# Redesigning the loops of a nanobody against a Mycoplasma DUF1934 protein

The surface that the binder covered was built mainly of β-strands, with a few adjoining loops, and carried both hydrophobic and polar side chains. It belonged to a DUF1934 domain-containing protein from Mycoplasma, of which this sequence may be a single domain.

Target: MSKKITFVSNINHNGDTQEISFEAAVEITTYEGFTVYEFKEPNMNVMNRIEIAPEYANIFAGPSTINLELNKTIAIQYETPQGILLLDSYLEEMDCTDENNVKFQYTLSQQDQIVGRYNITLKIEG

Starting nanobody: EVQLVESGGGLVQAGGSLRLSCAASGSTLSNNLMRWYRQAPGKQRELVASINGGGSTNYVDSVKGRFTISRDNAENTLYLQMNSLKPEDTAVYYCWDLPNLFIPFDYWGQGTQVTVSS

Co-folded model of the target and the binder:
Amino acid sequence: MSKKITFVSNINHNGDTQEISFEAAVEITTYEGFTVYEFKEPNMNVMNRIEIAPEYANIFAGPSTINLELNKTIAIQYETPQGILLLDSYLEEMDCTDENNVKFQYTLSQQDQIVGRYNITLKIEG
Amino acid sequence: EVQLVESGGGLVQAGGSLRLSCAASGSTLSNNLMRWYRQAPGKQRELVASINGGGSTNYVDSVKGRFTISRDNAENTLYLQMNSLKPEDTAVYYCWDLPNLFIPFDYWGQGTQVTVSS
Repeated sequence: MSKKITFVSNINHNGDTQEISFEAAVEITTYEGFTVYEFKEPNMNVMNRIEIAPEYANIFAGPSTINLELNKTIAIQYETPQGILLLDSYLEEMDCTDENNVKFQYTLSQQDQIVGRYNITLKIEG
Repeated sequence: EVQLVESGGGLVQAGGSLRLSCAASGSTLSNNLMRWYRQAPGKQRELVASINGGGSTNYVDSVKGRFTISRDNAENTLYLQMNSLKPEDTAVYYCWDLPNLFIPFDYWGQGTQVTVSS
């Protein structure tokens, strides 16, 4: 039977909070110590690959890549039509003891100012 | 810099229609999750309608059948067609654009006033 991911993200940006959630068919594999979640993201209509490990997360969403490491600031690049923005990622929490119920929290900062905070839940059924 | 500019608001009698536009510059709206929000005086901002990258739409119950969200990729513009307007629809309407689920650069327009008189 095919598996289904329920994705929930609670986003805080400049004091405004948003919740985005969806369900999608998911393929789960293992790669170099990561549990890998691959699914077609329905809101952006692009393939997502999320790699999860106890101290790391990597998010590939279309052309975007976000590298996260627990309790460590990582420089990442985000392409916009106006050029490349430099952001700092910081993984604050990771609970991946159950690969069917993953929770993690990260921030993105620009010039030492937090510009976004994300609380993400991946729940697998099937 | 991404800019969203709403237009098309105004004063209209109950039962009338308005079409709101949200023109974007500095961002391509195709495949983005986009929404219309509104804020009535003294109330919190509320979701009105959304359209996702695949073109699927969703509406709050109070506007279903009366409002239609749409997007014109060639004109890089989001629309809200509002029919059968009621005094309770009076609010400032805001366009919202989310180009990426994992990067915090969502964008808001400045808003356009809609006033529905009885």

All structures were modeled, and every statement about binding is a prediction drawn from those models, not a measurement. Residues are numbered sequentially along each chain, without antibody-specific numbering. Substitutions always refer to the binder, and each mutant was made from and compared with the baseline, the best design up to that point.

## 1. L101->P, I103->V, F105->L, D106->Q

These substitutions lay in CDR3. The starting design had no reliable docked position, so the old residues had no assignable contacts.

In predicted binding, the mutant was an improvement and became the baseline. P101 lay against target F7 and I20, its backbone hydrogen-bonded to target S9. V103 packed on target I66, Y78 and L108, and L105 on target T80, while Q106 found no steady partner. Proline may have stiffened the loop in a shape suited to this hydrophobic surface, although the credit belonged to the set as a whole.

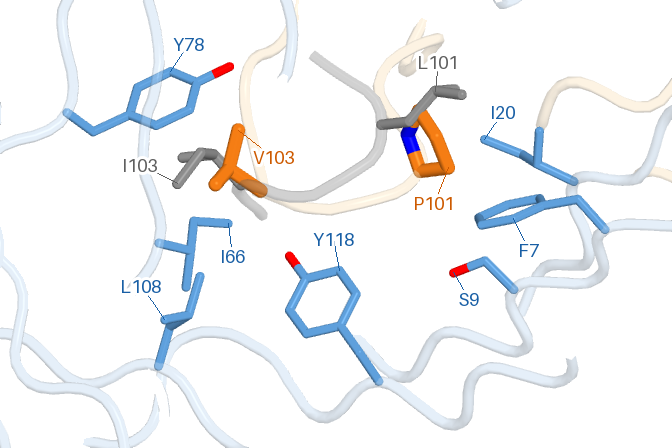
L101->P and I103->V near target F7, S9, I20, I66, Y78 and L108, with old side chains gray, new ones orange and target residues blue. Here and below, any dashes link polar atoms that lie close in one sampled model; only those that persist from model to model count as bonds in the text.

## 2. T28->K, L98->Q

In CDR1, T28 rested on target N43, with a hydrogen bond between their backbones. In CDR3, L98 packed on target H13 and Q18, its backbone bonding to Q18.

Against the target, the pair made for a better predicted binder and was carried forward. K28 kept the threonine's contacts. Q98 gave up packing on Q18 but added a hydrogen bond to H13, suggesting that an amide suited this polar patch. Elsewhere, binder F102 gained target I120, and binder P99 loosened its contact with target M44.

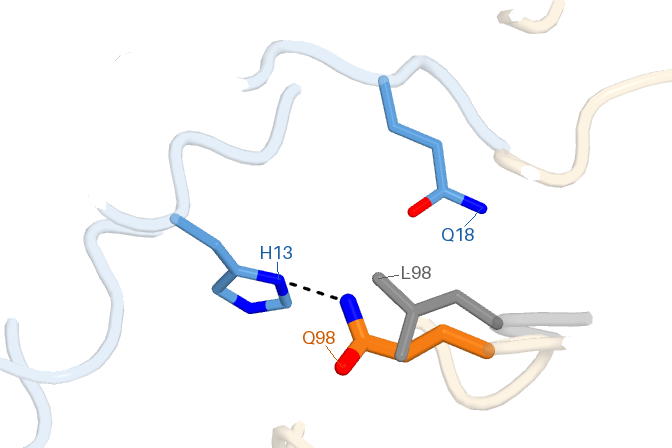
L98->Q beside target H13 and Q18.

## 3. K28->I, N32->T, F102->I, P104->D

K28 held target N43, N32 grazed target Q18 and I20, and P104 rested on target H13. F102 sat among target F7, I50, I59, A61, I66 and I120, its backbone hydrogen-bonded to target Y106.

The mutant was predicted to perform far worse than the baseline and had no dependable pose. Isoleucine may have filled the hydrophobic pocket less well than the phenyl ring, while aspartate removed proline's backbone restraint.

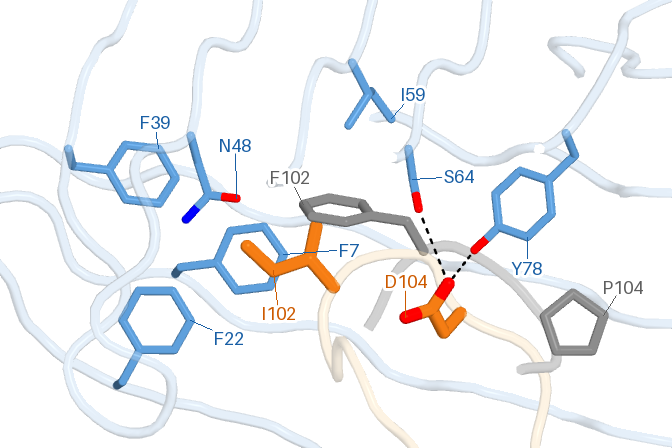
F102->I and P104->D, with target F7, N48, I59, S64 and Y78.

## 4. Q98->H, P99->I, N100->F, P104->N

Q98 bonded to target H13 and Q18, and P104 packed on H13. P99 and N100 brushed target I20 and M44, with N100 also near target I11 and Y78.

The modeling suggested that these substitutions greatly loosened binding, and no clear complex emerged. Losing both prolines while adding bulk may have altered the shape of CDR3.

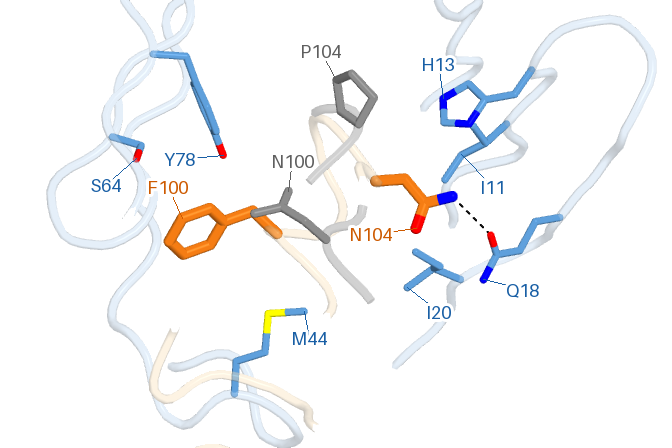
P104->N and N100->F, with target I11, H13, Q18, I20, M44 and Y78.

## 5. N31->R, R35->G, F102->Y, L105->F

N31 hydrogen-bonded to the backbone of target S21, and R35 formed a salt bridge with target D16. F102 occupied the pocket, and L105 touched target T80.

In predicted binding, this was a large step backward, and the binder shifted. Y102 stayed in the pocket and bonded to target N48, F105 added target P81, and R31 engaged target N43 as binder K28 let go. Binder Y37 now bonded to D16, but glycine could not form the salt bridge. That loss, or a hydroxyl in a hydrophobic pocket, may have outweighed the new contacts.

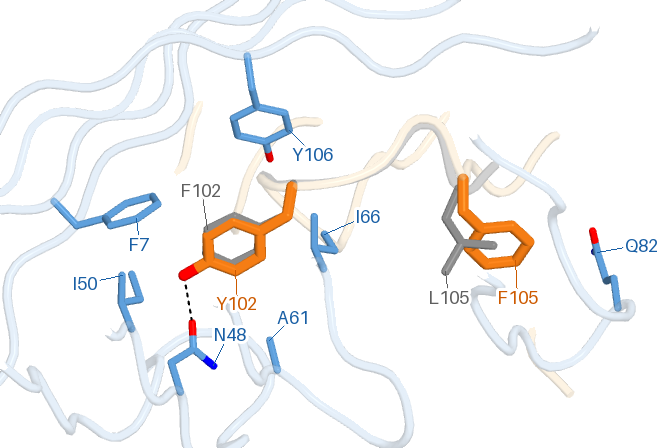
F102->Y and L105->F, with target F7, N48, I50, A61, Q82 and Y106.

## 6. N32->L, N100->Y, F102->L, L105->D

N32 and N100 made only glancing contacts, including target I20. F102 filled the pocket, and L105 lay on target T80.

The combination made for a much worse predicted binder, which could not be placed with confidence. Leucine preserved hydrophobicity at 102 but not the flat ring, and tyrosine may have crowded position 100.

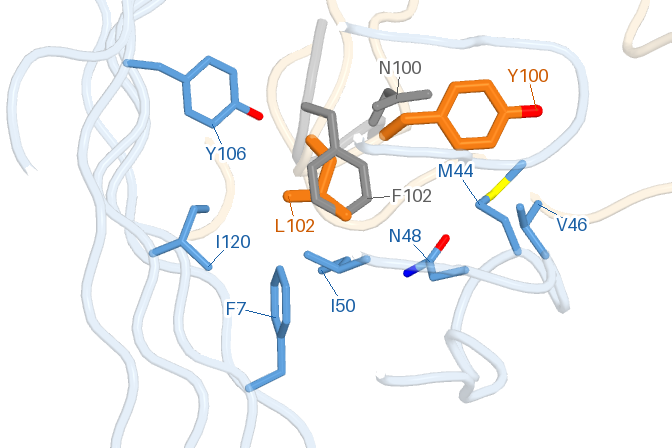
F102->L and N100->Y, with target F7, M44, N48, I50, Y106 and I120.

## 7. L33->K, N100->D, F102->V, P104->K

L33 packed on target Q18 and P104 on target H13. N100 skimmed the surface around target I11, while F102 sat in the pocket.

This mutant was expected to perform far below the baseline and lacked a settled pose. Valine was probably too short for the pocket, and the new charges at 100 and 104 may have been costly near nonpolar side chains.

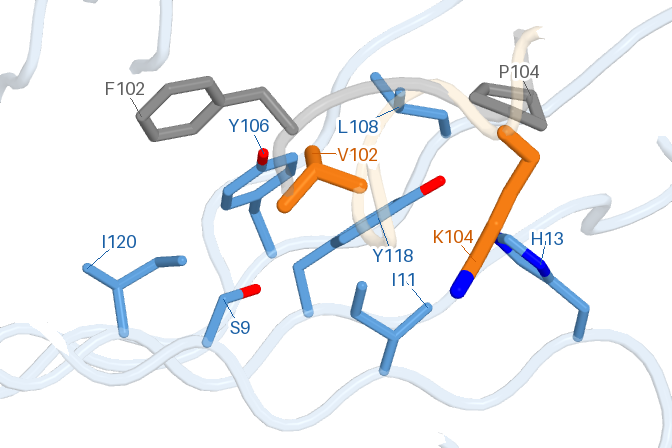
F102->V and P104->K laid onto the baseline pose, with target S9, I11, H13, Y106, L108 and I120.

## 8. P99->F, F102->H

P99 scarcely reached target I20 and M44, whereas F102 was surrounded by target F7 and its hydrophobic neighbors.

The modeling indicated much looser binding, with no reliable docking. Histidine is aromatic but smaller and more polar than phenylalanine, so a ring alone may not have sufficed. The added bulk at 99 could equally have been responsible.

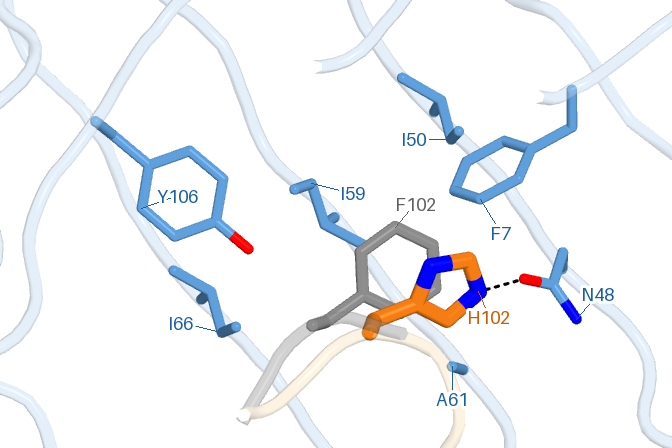
F102->H among target F7, N48, I50, I59, A61, I66 and Y106.

## 9. N31->L, F102->L, V103->P, Y107->F

N31 bonded to the backbone of target S21, and Y107 grazed target Q82. F102 held the pocket, while V103 packed on target I66, Y78 and L108.

For predicted binding, the mutant was a major setback and had no well-defined position. Proline at 103 removed a backbone NH and may have distorted the loop just where the pocket residue had also changed.

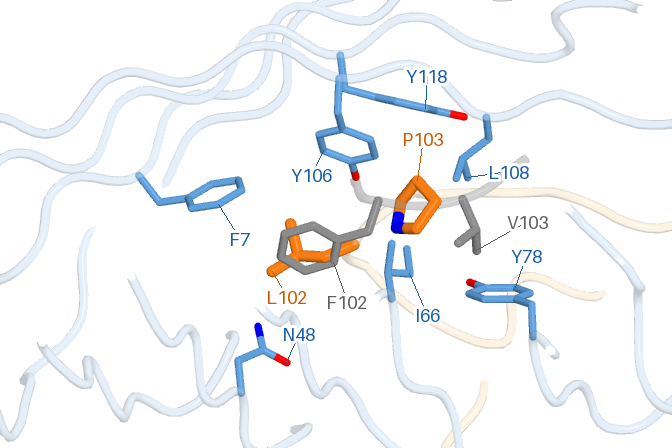
F102->L and V103->P, with target F7, I66, Y78, Y106 and L108.

## 10. S27->E, L33->N, P99->A, N100->S

L33 packed on target Q18. The others made marginal contacts: S27 with target N43 and M44, P99 with target I20 and M44, and N100 with target I11, I20, M44 and Y78.

Together they made for a far better predicted binder, which became the baseline. N33 hydrogen-bonded to Q18 and to the backbone of target E19. E27 and A99 had no steady contacts, and S100 touched only lightly. Binder N32 settled on I20, and binder V2 engaged target P81 and Q82, while binder E1 and K28 lost their packing.

The amide at 33 plausibly suited the polar strand better than leucine, and smaller residues at 99 and 100 may have eased the fit, but neither effect was isolated.

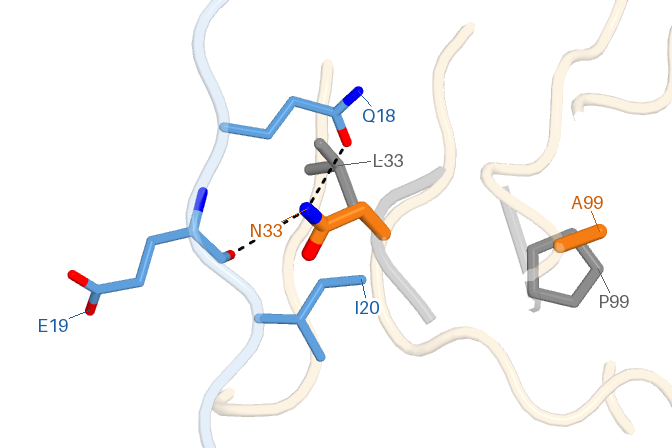
L33->N and P99->A near target Q18, E19 and I20, with the old binder laid onto the new pose.

## 11. P101->D, V103->I, P104->I, Y107->T

P101 packed on target F7 and I20, V103 on target I66, Y78 and L108, and Y107 on target Q82. P104 now touched target L87 and V115 as well as H13.

The mutant was predicted to perform far worse than the baseline, and its placement was uncertain. It lacked both prolines flanking the tip of CDR3 and put a carboxylate where nonpolar packing had been, either of which could have been costly.

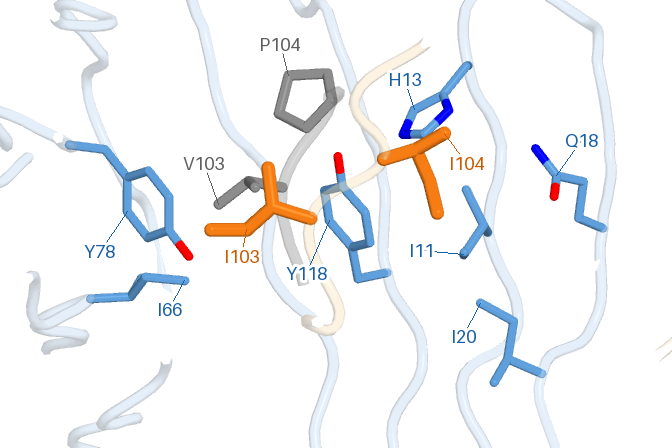
P104->I and V103->I laid onto the baseline pose, with target I11, H13, I66, Y78 and Y118.

## 12. N32->Y, F102->E

N32 rested on target I20. F102 packed on target F7, I50, I59, A61 and I120.

The modeling suggested that the pair sharply weakened binding, leaving no trustworthy pose. Burying glutamate means stripping water from a charge, and these pocket residues offered no countercharge. This was the likelier cause, though tyrosine at 32 may have contributed.

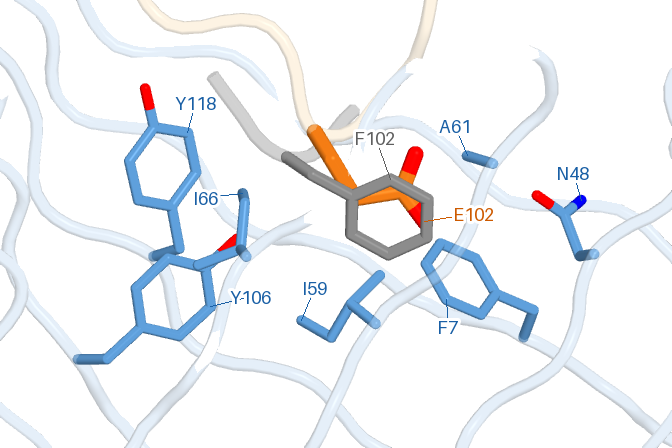
F102->E with target F7, N48, I59, A61, I66 and Y106.

## 13. S30->D, R35->I, Q98->T, P104->E

S30 touched target M44, and R35 paired with target D16. Both R35 and Q98 packed on target Q18, to which Q98 also hydrogen-bonded. P104 lay on target H13, L87 and V115.

In terms of predicted binding, this was a long step back, without a dependable complex. Isoleucine could not make the salt bridge, threonine may have fallen short of Q18, and glutamate probably suited the largely nonpolar site at 104 poorly.

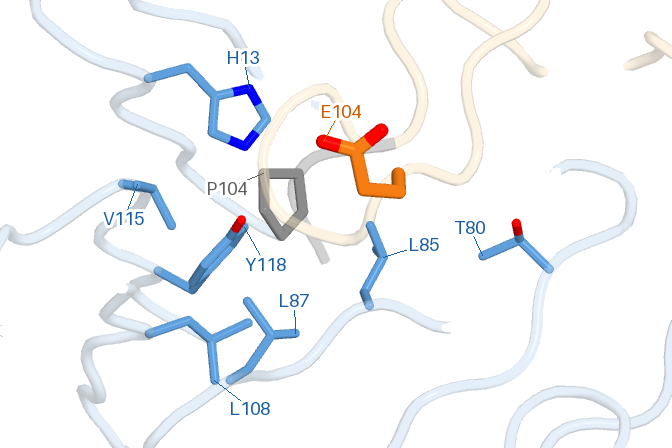
P104->E laid onto the baseline pose, with target H13, L85, L87, L108 and V115.

## 14. K28->T, N33->L, F102->Y, Q106->Y

K28 bonded to the backbone of target N43, N33 to target Q18 and E19, and Q106 to target H13. F102 occupied the pocket.

These substitutions made for a far poorer predicted binder, though it still docked. T28 bonded to N43, and the new tyrosine at 106 bonded to and packed on H13. Y102 bonded to target N48 and touched target I66, but lost target I120. L33 merely packed on Q18, and binder V2 released target P81 and Q82. The hydrogen bonds lost at 33 offered one plausible explanation.

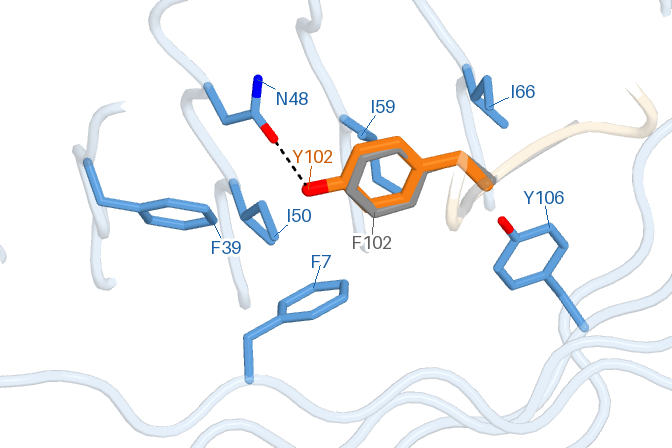
F102->Y among target F7, N48, I50, I59, I66 and Y106.

## 15. N33->R, F102->Y

N33 hydrogen-bonded to target Q18 and the E19 backbone, while F102 reached pocket residues including target I120.

The mutant was computed to perform much worse than the baseline. R33 packed on Q18 without either bond. Y102 again bonded to target N48 and traded I120 for target I66, and binder V2 lost its hold. The hydroxyl may have displaced the ring, but its cost could not be separated from that of losing N33.

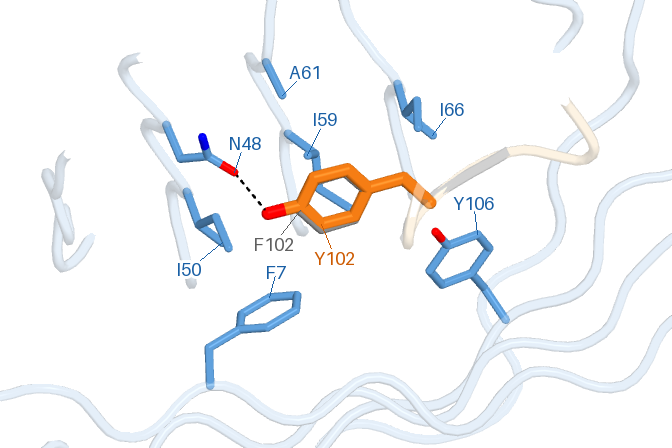
F102->Y with target F7, N48, I50, A61, I66 and Y106.

## 16. S30->R, N32->S, F102->E, Y107->F

S30, N32 and Y107 rested on target M44, I20 and Q82, respectively, and F102 filled the pocket.

The modeling pointed to far looser binding and gave no credible pose. Glutamate at 102 had now fared poorly with different companions, strengthening the inference that the pocket disfavored a negative charge.

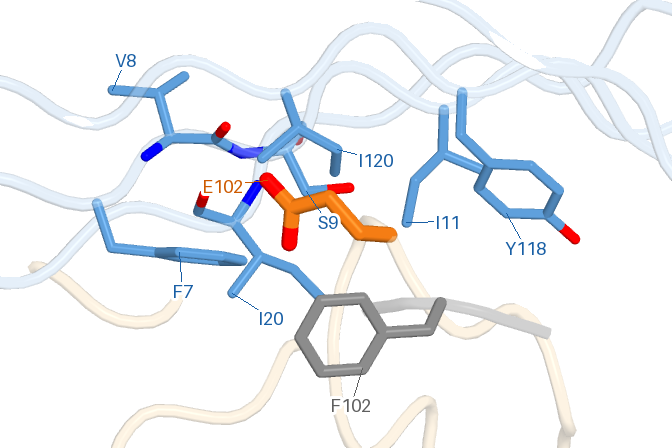
F102->E laid onto the baseline pose, with target F7, S9, I11, I20, Y118 and I120.

## 17. P101->D, P104->Y

P101 packed on target F7 and I20, its backbone bonding to target S9. P104 lay against target H13, L87 and V115.

For predicted binding, the pair was a large step backward, and the binder found no reliable position. With F102 untouched, the result suggested that at least one flanking proline mattered, through loop shape or compact nonpolar packing.

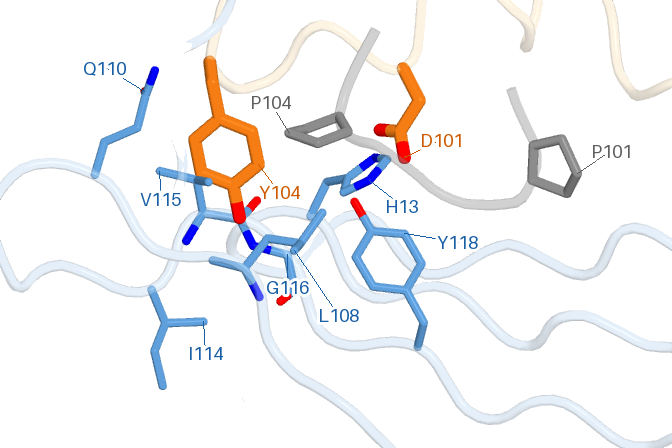
P104->Y and P101->D laid onto the baseline pose, with target H13, L108, Q110, V115 and Y118.

## What the target wanted from a binder

The best design was mutant 10, which also carried the substitutions of mutants 1 and 2. It had a confidently modeled interface and was predicted to bind far better than the starting nanobody.

Best design: EVQLVESGGGLVQAGGSLRLSCAASGEKLSNNNMRWYRQAPGKQRELVASINGGGSTNYVDSVKGRFTISRDNAENTLYLQMNSLKPEDTAVYYCWDQASPFVPLQYWGQGTQVTVSS

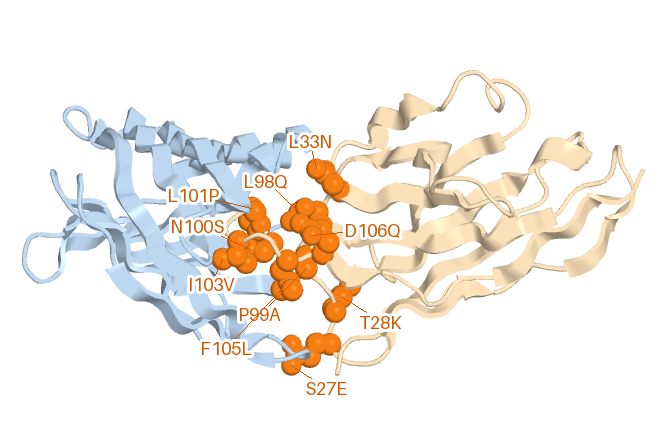
The whole complex, with the target pale blue, the binder pale orange and side chains that differ from the start as orange spheres.

The predictions favored a hydrophobic CDR3 tip, with binder F102 in the pocket formed by target F7, I50, I59, A61 and I120. Compact nonpolar residues surrounded it: P101 on target F7 and I20, V103 on target I66, Y78 and L108, P104 on target H13, L87 and V115, and L105 on target T80.

Along the polar strand, they favored complementary polar side chains. Binder N33 and Q98 bonded to target Q18, binder Q106 bonded to target H13, and binder R35 paired with target D16. Small residues were favored at binder positions 99 and 100.

The changes to avoid, on these predictions, were replacing F102, especially with a charge, removing P101 or P104, adding bulk at 99 or 100, and giving up N33 or R35. Every mutant with a change at 102 fared far worse, and only those with tyrosine kept a defined pose. Because substitutions always came in groups, each preference remained an inference from recurring patterns.